# An antibody Fv against a DUF4174 protein

## How the two chains met the target

Our starting design was an antibody Fv, modelled with both chains against a DUF4174 domain-containing protein from Alphaproteobacteria.

The target sequence: MRAMGLAVAAMMLAALPAQAGMERFTWANRPLVVLAPDADHPALGEQRAIAEAHAAGFRERDMVVVTLAGDGPVRVDGEPARDVDPAALRARFGVAHDAFRALLVGKDGTVKLSRGESIAADTLFRTIDAMPMRQREMREQGDG

The starting design: VH: EVQLVESGGGLIQPGGSLRLSCAASGFTISNGIMSWVRQAPGKGLEWVSVIINPGFANYADSVKGRFTISRDNSKNTLYLQMSSLRAEDTAVYYCARREGSGMAYWGQGTMVTVSS VL: DIQMTQSPFTLSASVGDRVTITCRASQSIYYVVNWYQQKPGKAPKLLIYAADNLQSGVPSRFSGSESGTDFTLTISSLQPEDFATYYCQQHMEGDWTFGQGTKVEIK

Predicted starting complex, target first:
Amino acid sequence: MRAMGLAVAAMMLAALPAQAGMERFTWANRPLVVLAPDADHPALGEQRAIAEAHAAGFRERDMVVVTLAGDGPVRVDGEPARDVDPAALRARFGVAHDAFRALLVGKDGTVKLSRGESIAADTLFRTIDAMPMRQREMREQGDG
Amino acid sequence: EVQLVESGGGLIQPGGSLRLSCAASGFTISNGIMSWVRQAPGKGLEWVSVIINPGFANYADSVKGRFTISRDNSKNTLYLQMSSLRAEDTAVYYCARREGSGMAYWGQGTMVTVSS
Amino acid sequence: DIQMTQSPFTLSASVGDRVTITCRASQSIYYVVNWYQQKPGKAPKLLIYAADNLQSGVPSRFSGSESGTDFTLTISSLQPEDFATYYCQQHMEGDWTFGQGTKVEIK
């Protein structure tokens, strides 16, 4: 036990990735993570337009939009998030630097949807609204 | 390299208690979403518990109120405290880490046998 | 709780066969399904996530699909190393459950 603790700590420090910053969303938000090879990628623009057009529905479901284009920065609802490392974020979701991917992440931190193209608002909302936690949230809001 | 090593299994009488441990290496356990999954001999997989951060945990109905999931970040270790054990809790207990979409990393399991 | 019902429980097949395993959810869960492979005495291995996305390092002969409450895992050409038990898992927020498993055996 004594030697194991030191060996584990040393390996952990050498292998630790930069914190991705996504843990702040767990139990608080449902991130829509959008990874694109560059800022001009058409699907990135499409996904942003969908989020803007359905902003109220996103807020109702505690969604945030997390985007990464190229080498960064990572943006949360359009604002730079310096505590999120671009390379670590891609590694966390297994997405290559030259790939587009849109991912819906639940409040439990797991990927619910993953697509190589933008995800329609109807698809996002139907998926979220079927979740037991979301159904509880809607009942509790109604209970006042 | 991500590794998960479970320990603490053994033979216990009904009504007894055990604490399972899962030592993690290759990642910081506070950054991970960790689960316990069990498998009775000759049976399928059954999810037991998940911990997402120190304030949030969830349990299968079959163990709720009897089992507690926790982690010690200073030791990089996940725990499952089991109490009021029953014969139907007999299983191999796996520690698993979620990555993105699913439980991508699993330990080798530790056997818990609940028998008179 | 959302229940997952797999069929068949056991499937006999030959190398080269196309194999399809079905999992049905007790309610609509859209794409929130993973598939795992487990060999005797070994921990499960993640194959498919979010219904139809192949996990890194998994051979392309594996694929998944979704239709409402029905989910399928397909092995396009069964290989010797594919004889194993397969599990579906739903992971909607707040509760997770596995299917009962499908054992794929040599015919």
């Amino acid at each position: 036990m004594r030697a194991m603790g030191l060996a584990v700590a040393a390996m952990m420090l050498a292998a630790l990735p930069a914190q991705a910053g996504m843990e702040r969303f767990t139990w608080a938000n449902r991130p829509l993570v959008v990874l694109a090879p560059d800022a001009d990628h058409p699907a990135l623009g499409e996904q942003r337009a969908i989020a803007e057009a359905h902003a109220a529905g996103f807020r109702e479901r505690d969604m945030v939009v997390v985007t990464l284009a190229g080498d960064g920065p990572v943006r949360v609802d359009g604002e730079p998030a310096r505590d999120v490392d671009p390379a670590a974020l891609r590694a966390r979701f297994g997405v290559a630097h030259d790939a587009f991917r849109a991912l819906l992440v639940g409040k439990d931190g797991t990927v619910k949807l993953s697509r190589g193209e933008s995800i329609a608002a109807d698809t996002l909302f139907r998926t979220i609204d079927a979740m037991p936690m979301r159904q509880r949230e809607m009942r509790e809001q109604g209970d006042g | 390299e991500v590794q998960l090593v479970e320990s603490g299994g053994g033979l216990i009488q009904p009504g007894g208690s055990l604490r399972l441990s899962c030592a993690a290496s290759g990642f910081t356990i506070s950054n991970g979403i960790m689960s316990w999954v069990r498998q009775a001999p000759g049976k399928g997989l059954e999810w037991v518990s998940v911990i997402i951060n120190p304030g949030f945990a969830n349990y299968a109905d079959s163990v709720k109120g009897r089992f507690t999931i926790s982690r010690d970040n200073s030791k990089n270790t996940l725990y499952l405290q089991m109490s009021s054990l029953r014969a139907e809790d007999t299983a191999v207990y796996y520690c698993a880490r979620r990555e993105g979409s699913g439980m991508a990393y699993w330990g080798q399991g530790t056997m818990v046998t609940v028998s008179s | 709780d959302i229940q997952m019902t797999q069929s068949p429980f056991t499937l006999s097949a030959s190398v080269g066969d196309r194999v399809t395993i079905t999992c049905r959810a007790s309610q609509s869960i859209y794409y929130v399904v993973n598939w795992y492979q487990q060999k005797p005495g070994k921990a499960p291995k993640l194959l498919i996530y979010a219904a139809d996305n192949l996990q890194s390092g998994v051979p392309s002969r594996f694929s998944g699909s979704e239709s409402g409450t029905d989910f399928t895992l397909t092995i396009s050409s069964l290989q010797p190393e594919d004889f194993a038990t397969y599990y579906c898992q739903q992971h909607m927020e707040g509760d997770w459950t596995f299917g009962q498993g499908t054992k794929v055996e040599i015919k």

Every structure and binding change here came from a computational model judging predicted interfaces, and none was measured. I'll label binder residues HC or LC, for heavy or light chain; unlabelled residues belong to the target. Numbering runs sequentially along each chain.

The heavy chain lay over Trp27 and the loop from Asp108 to Val111. The light chain covered the strand around Lys112 and the stretch from Ala130 to Met133. Each round began from the incumbent, the best design so far.

## The loops around the Lys112 strand and Trp27

Round 1 put tryptophan in place of HC Thr28, histidine in place of both HC Ile52 and LC Ala50, and glutamine in place of LC Met92. This was expected to hurt badly. In CDR-L3, the methionine had rested against Ala130 and Met131, a patch that may suit polar glutamine poorly. But the variant had no reliable pose, and no substitution could be blamed alone.

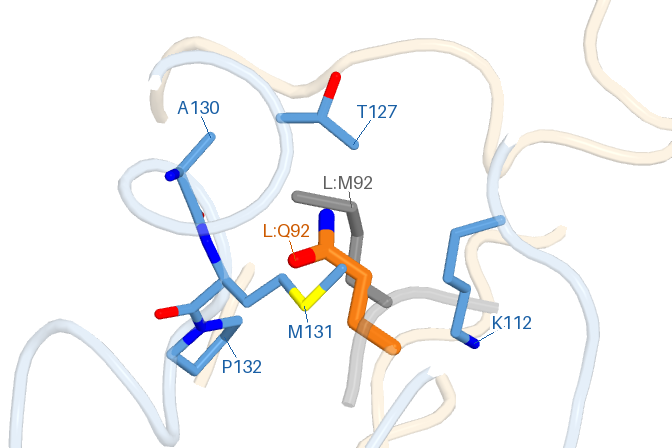
Glutamine (orange) in place of LC Met92 (gray), with target residues including Ala130 and Met131 in blue. These views use one predicted model apiece and draw its polar contacts as dashes; a bond that most other predictions lack is treated as absent in the text.

Round 2 tried glutamine in place of HC Asn31, tryptophan in place of HC Ser101, asparagine in place of LC Tyr30 and glycine in place of LC Asn53. The set was expected to hurt severely, and its placement was uncertain. Tryptophan may have crowded CDR-H3 against Val111, while the light chain gave up a ring lying on the Thr127 helix and an amide hydrogen-bonded to Arg101 and Ser114.

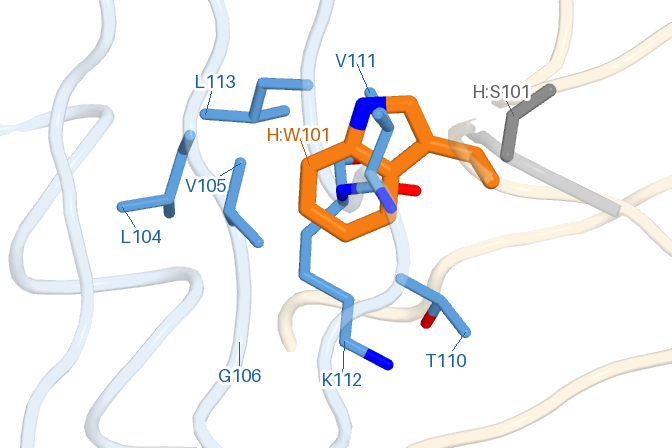
Tryptophan in place of HC Ser101, overlaid on the earlier pose near target Thr110 and Val111.

Round 3, tryptophan in place of LC Ala50 alone, was expected to hurt. This CDR-L2 alanine had sat against Leu113. No dependable pose emerged, but I'd infer there was little room for a large ring.

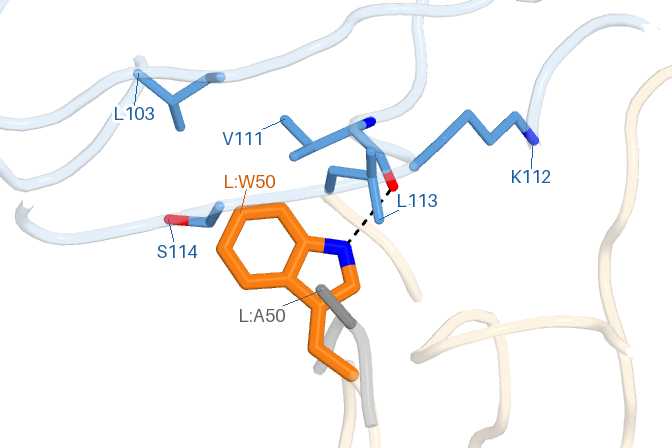
Tryptophan in place of LC Ala50, with target Val111, Leu113 and Ser114.

Round 4 combined serine in place of HC Ile52, threonine in place of HC Asn53, phenylalanine in place of LC Tyr31 and tyrosine in place of LC His91. Together they were expected neither to help nor to hurt. The pose shifted, the serine hydrogen-bonded to Trp27, and the phenylalanine spread from Leu113 along Val111 to Ser114. The threonine only grazed the target. Meanwhile, LC Tyr91 kept the backbone bond to Lys112 but lost histidine's side-chain bonds to Thr110 and Lys112. Gains and losses may have cancelled, and nothing was kept.

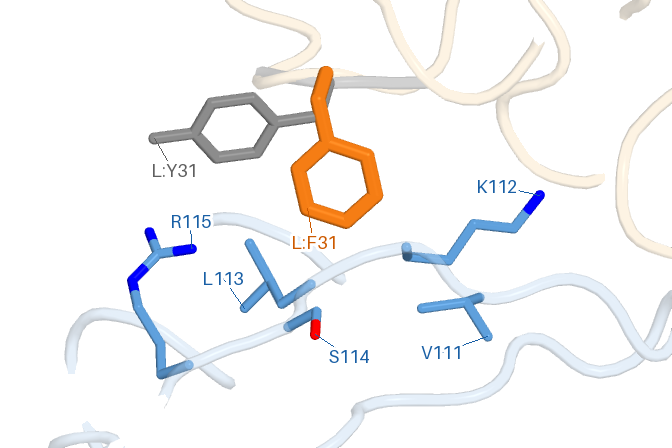
Phenylalanine in place of LC Tyr31 beside target Val111 to Arg115, with the old binder overlaid on the new pose.

In round 5, methionine in place of HC Gly26 was expected to make little difference. Neither residue held a lasting contact from this CDR-H1 position, so the added side chain probably had nothing to grip.

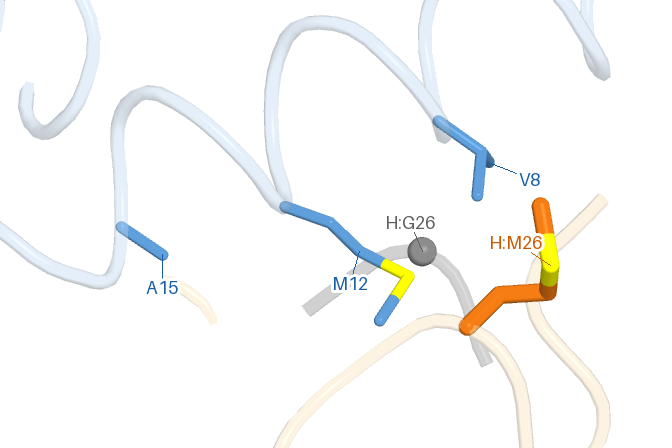
Methionine in place of HC Gly26, with target Val8, Met12 and Ala15.

Round 6 put tyrosine in place of HC Phe56, leaving predicted binding about level. This CDR-H2 ring stayed on Trp27 and now also reached Met133. Either aromatic apparently served, and the incumbent kept phenylalanine.

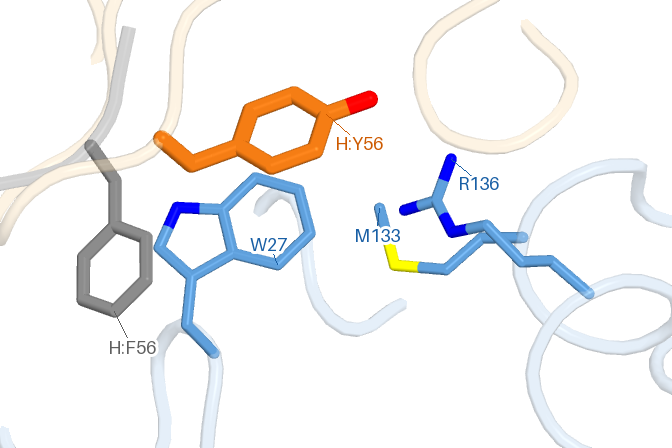
Tyrosine in place of HC Phe56, with target Trp27, Met133 and Arg136.

Round 7 brought isoleucine in place of HC Thr28, threonine in place of HC Gly100, arginine in place of LC Tyr31 and lysine in place of LC His91. These were expected to hurt greatly, and gave no trustworthy pose. The old light-chain residues had engaged Leu113, Thr110 and Lys112, so the new positive charges may have been repelled by Lys112. Losing a flexible CDR-H3 glycine could also have mattered.

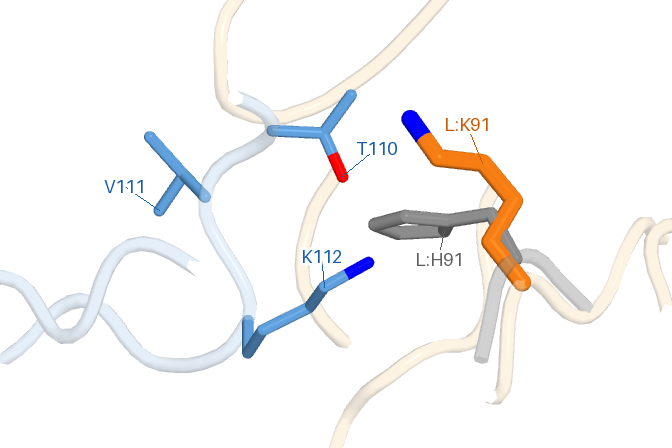
Lysine in place of LC His91, overlaid on the earlier pose beside target Thr110 to Lys112.

Round 8 used tyrosine in place of HC Gly26, isoleucine in place of HC Asn53, and phenylalanine in place of both LC Tyr30 and LC Val32. The combination was expected to hurt. In CDR-L1, valine had fitted against Lys112, where a ring might be too bulky, though without a settled pose the cause remained open.

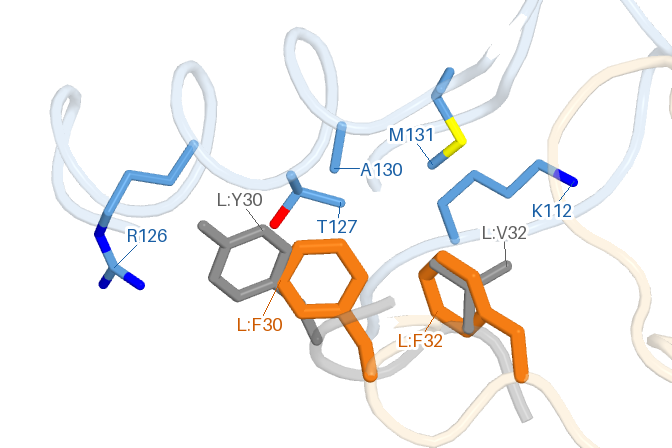
Phenylalanine in place of LC Tyr30 and LC Val32, with target Lys112, Thr127 and Ala130.

## CDR-L3 and neighbouring CDR-L1

With the starting design still the incumbent, round 9 put lysine in place of LC Glu93. That was expected to hurt severely. This CDR-L3 glutamate had formed a salt bridge with Arg30, hydrogen-bonded to the Lys107 backbone and nestled against Met131 and Met133. The variant could not be placed reliably; reversing the charge probably turned attraction into repulsion.

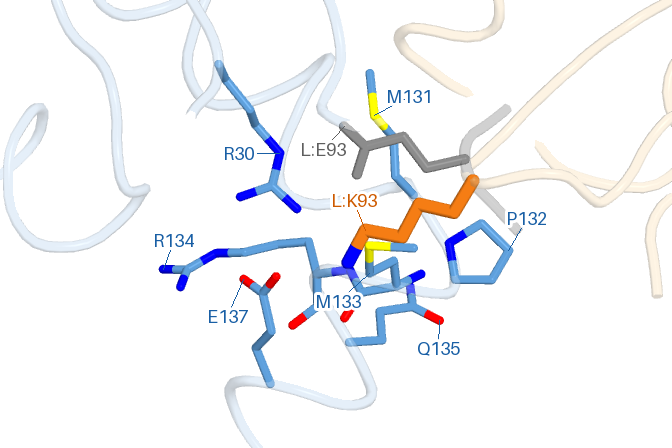
Lysine in place of LC Glu93, overlaid on the earlier pose near target Arg30 and Met133.

Round 10 tried glutamate in place of HC Phe27, leucine in place of LC His91, asparagine in place of LC Glu93 and tyrosine in place of LC Gly94. It too was expected to hurt badly. No convincing pose remained, plausibly because CDR-L3 lost both the histidine's hydrogen bonds and the glutamate's charge, although the other substitutions could have contributed.

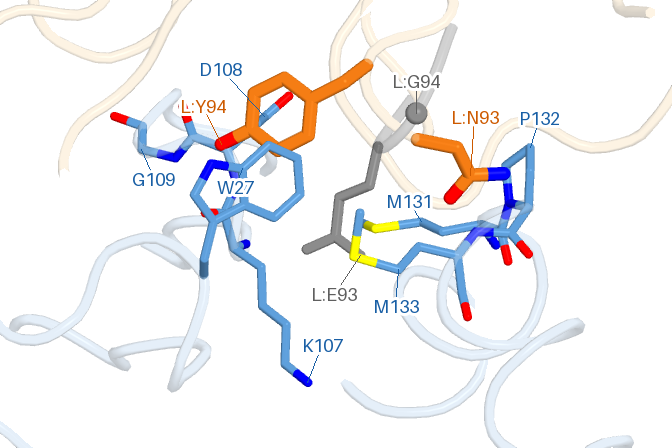
Asparagine in place of LC Glu93 and tyrosine in place of LC Gly94, overlaid on the earlier pose near target Lys107 and Met133.

Threonine in place of LC Gln27, in round 11, was expected to leave binding much the same. The CDR-L1 glutamine had hydrogen-bonded to the Ala130 backbone, whereas the shorter threonine made no persistent contact. That bond therefore looked dispensable.

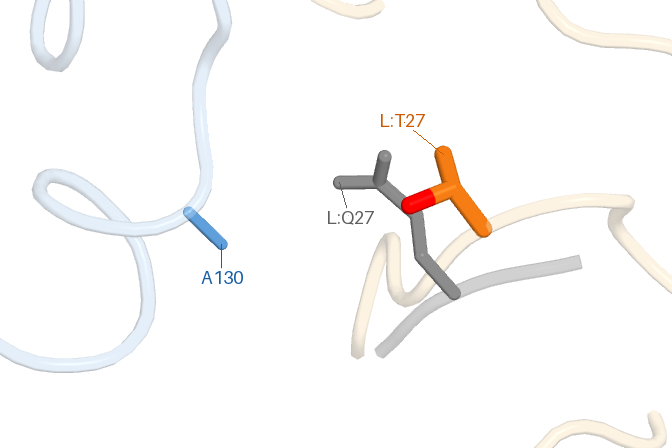
Threonine in place of LC Gln27, with target Ala130.

Round 12 put glutamine in place of LC Glu93, and this was expected to hurt greatly. Glutamine has nearly glutamate's shape and can still hydrogen-bond, but cannot form the salt bridge to Arg30. The pose again became uncertain. Taken with the lysine result, this suggested that the negative charge itself mattered.

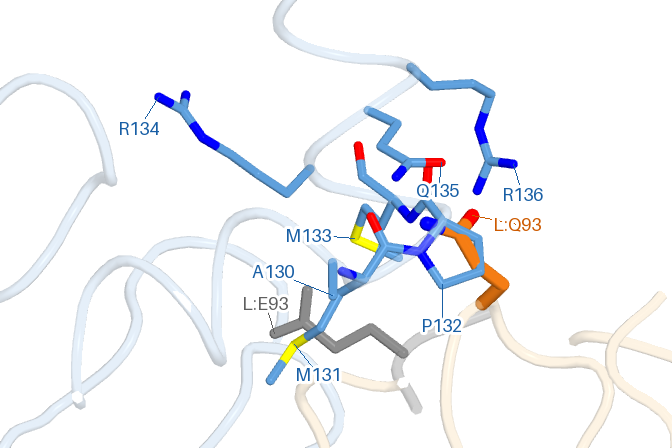
Glutamine in place of LC Glu93, overlaid on the earlier pose beside target Ala130 to Arg136.

Round 13 combined leucine in place of HC Thr28, threonine in place of HC Ile33, aspartate in place of LC Ser28 and leucine in place of LC Val32. The expectation was that they would hurt badly. The CDR-H1 isoleucine had leaned on Gly109, and the valine on Lys112; the other two had scarcely engaged the target. Perhaps those close fits were disturbed, but there was no firm pose to check.

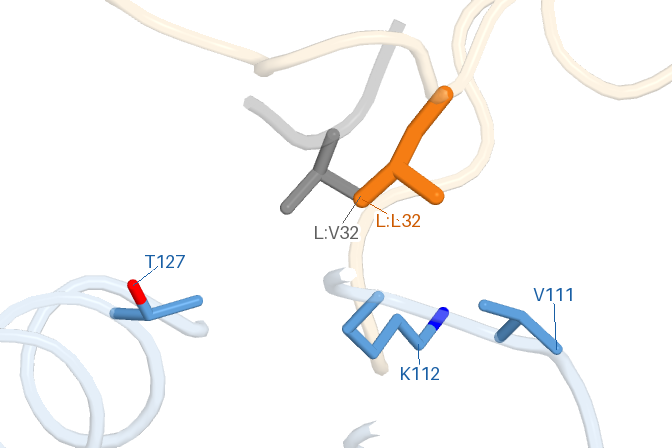
Leucine in place of LC Val32, with target Val111, Lys112 and Thr127.

## CDR-H2 and the light chain across from it

Round 14 introduced phenylalanine in place of HC Ile52, tyrosine in place of HC Ser101, leucine in place of LC Val32 and threonine in place of LC Tyr49, a framework residue. These were expected to hurt severely, and the binder found no clear placement. The isoleucine had lain against Thr26, Trp27 and Asp108, and the serine against Val111. Rings may have overfilled either site, though neither was tested alone.

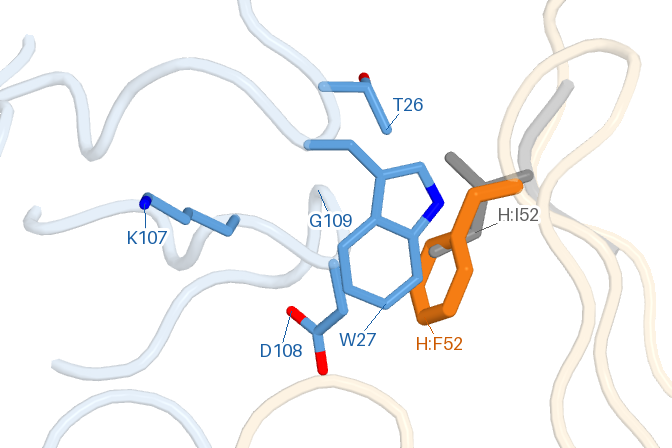
Phenylalanine in place of HC Ile52, overlaid on the earlier pose near target Thr26, Trp27 and Asp108.

Round 15 put serine in place of HC Ile52 by itself. It was expected to help greatly, and the variant became the incumbent. Serine kept the contact with Thr26, dropped the one with Asp108 and hydrogen-bonded to Trp27. Elsewhere, LC Glu93 gained a backbone-to-backbone bond with Met133, while LC Gln27 lost its bond to Ala130. A small polar residue may have let the whole Fv settle better. In round 4, its companions had presumably masked that benefit.

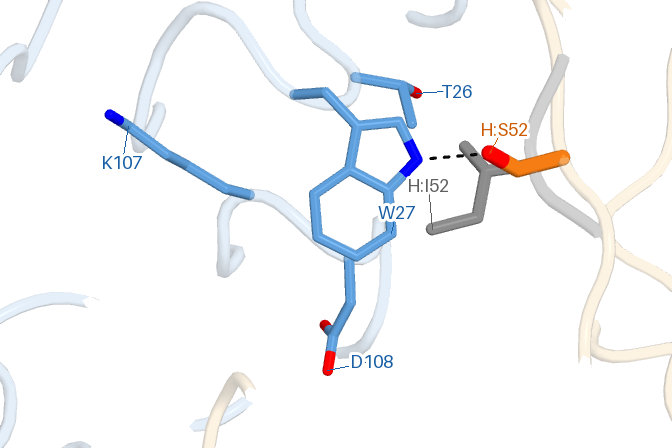
Serine in place of HC Ile52, with target Thr26, Trp27 and Asp108.

Round 16 added tyrosine in place of HC Asn58, phenylalanine in place of LC Tyr31, tyrosine in place of LC His91 and phenylalanine in place of LC Met92. This set was expected to help a great deal, and all four were carried forward.

The pose shifted. Where asparagine had made no lasting contact, HC Tyr58 lay against Met133 and hydrogen-bonded to Arg136. That arginine also gained a salt bridge with HC Asp61 and a bond to the HC Tyr59 backbone, despite the like charge of HC Lys64 nearby. LC Phe92 retained Ala130 and Met131 and added Lys112 and Thr127. LC Phe31 traded a hydrogen bond to Arg115 for broader packing from Val111 to Leu113, and LC Tyr91 again kept the backbone bond while losing histidine's side-chain bonds.

Those last two had appeared in the neutral round 4, so I'd suspect the wider reach of HC Tyr58 and LC Phe92, but no variant isolated either.

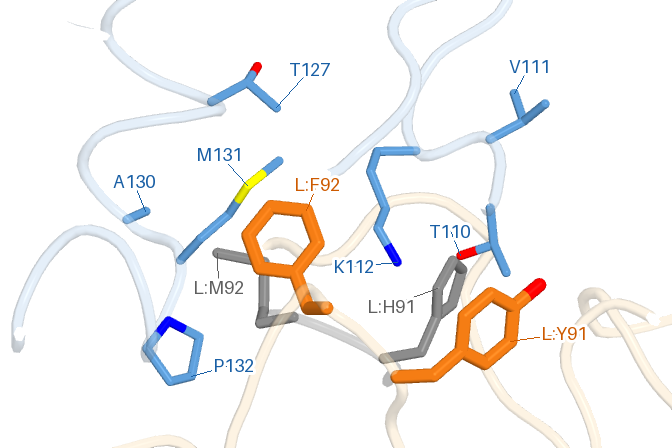
Phenylalanine in place of LC Met92 and tyrosine in place of LC His91, with target Thr110, Lys112, Thr127 and Met131.

In round 17, isoleucine went back in place of HC Ser52. The reversal was expected to hurt, so serine stayed. Isoleucine touched Thr26 and Trp27 but could not supply serine's hydrogen bond, supporting the idea that a small hydroxyl suited this position in both backgrounds.

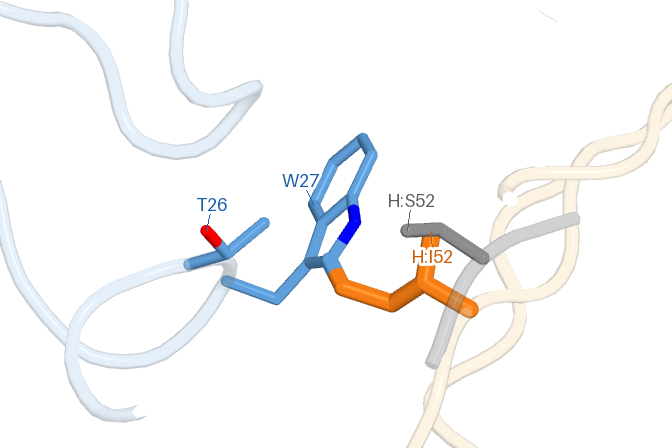
Isoleucine in place of HC Ser52, with target Thr26 and Trp27.

## The whole interface

The best design came from round 16, carrying HC Ser52, HC Tyr58, LC Phe31, LC Tyr91 and LC Phe92. Its interface was confidently modelled, and it was predicted to bind far better than the start.

Its sequence: VH: EVQLVESGGGLIQPGGSLRLSCAASGFTISNGIMSWVRQAPGKGLEWVSVISNPGFAYYADSVKGRFTISRDNSKNTLYLQMSSLRAEDTAVYYCARREGSGMAYWGQGTMVTVSS VL: DIQMTQSPFTLSASVGDRVTITCRASQSIYFVVNWYQQKPGKAPKLLIYAADNLQSGVPSRFSGSESGTDFTLTISSLQPEDFATYYCQQYFEGDWTFGQGTKVEIK

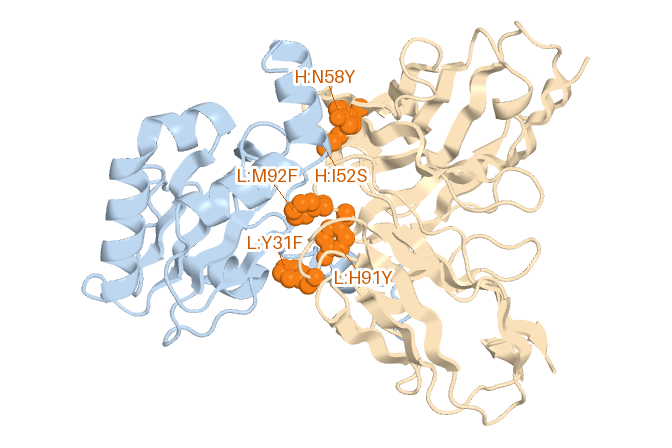
The final complex, with the target pale blue, the binder pale orange and side chains that differ from the start as orange spheres.

So what did this target want? The clearest predictions favored a negative charge at LC 93, facing Arg30, and a small hydrogen-bonding serine at HC 52, facing Trp27, with phenylalanine or tyrosine alongside at HC 56. They also favored, as a group, aromatics at HC 58 against Met133 and Arg136, at LC 31 and LC 91 along Thr110 to Leu113, and at LC 92 against Ala130 and Met131.

They disfavored neutralizing or reversing LC Glu93, and tryptophan at LC 50. More tentatively, because these came in combinations, they argued against extra bulk at LC 32 or HC 101, and against positive charges facing the Lys112 strand.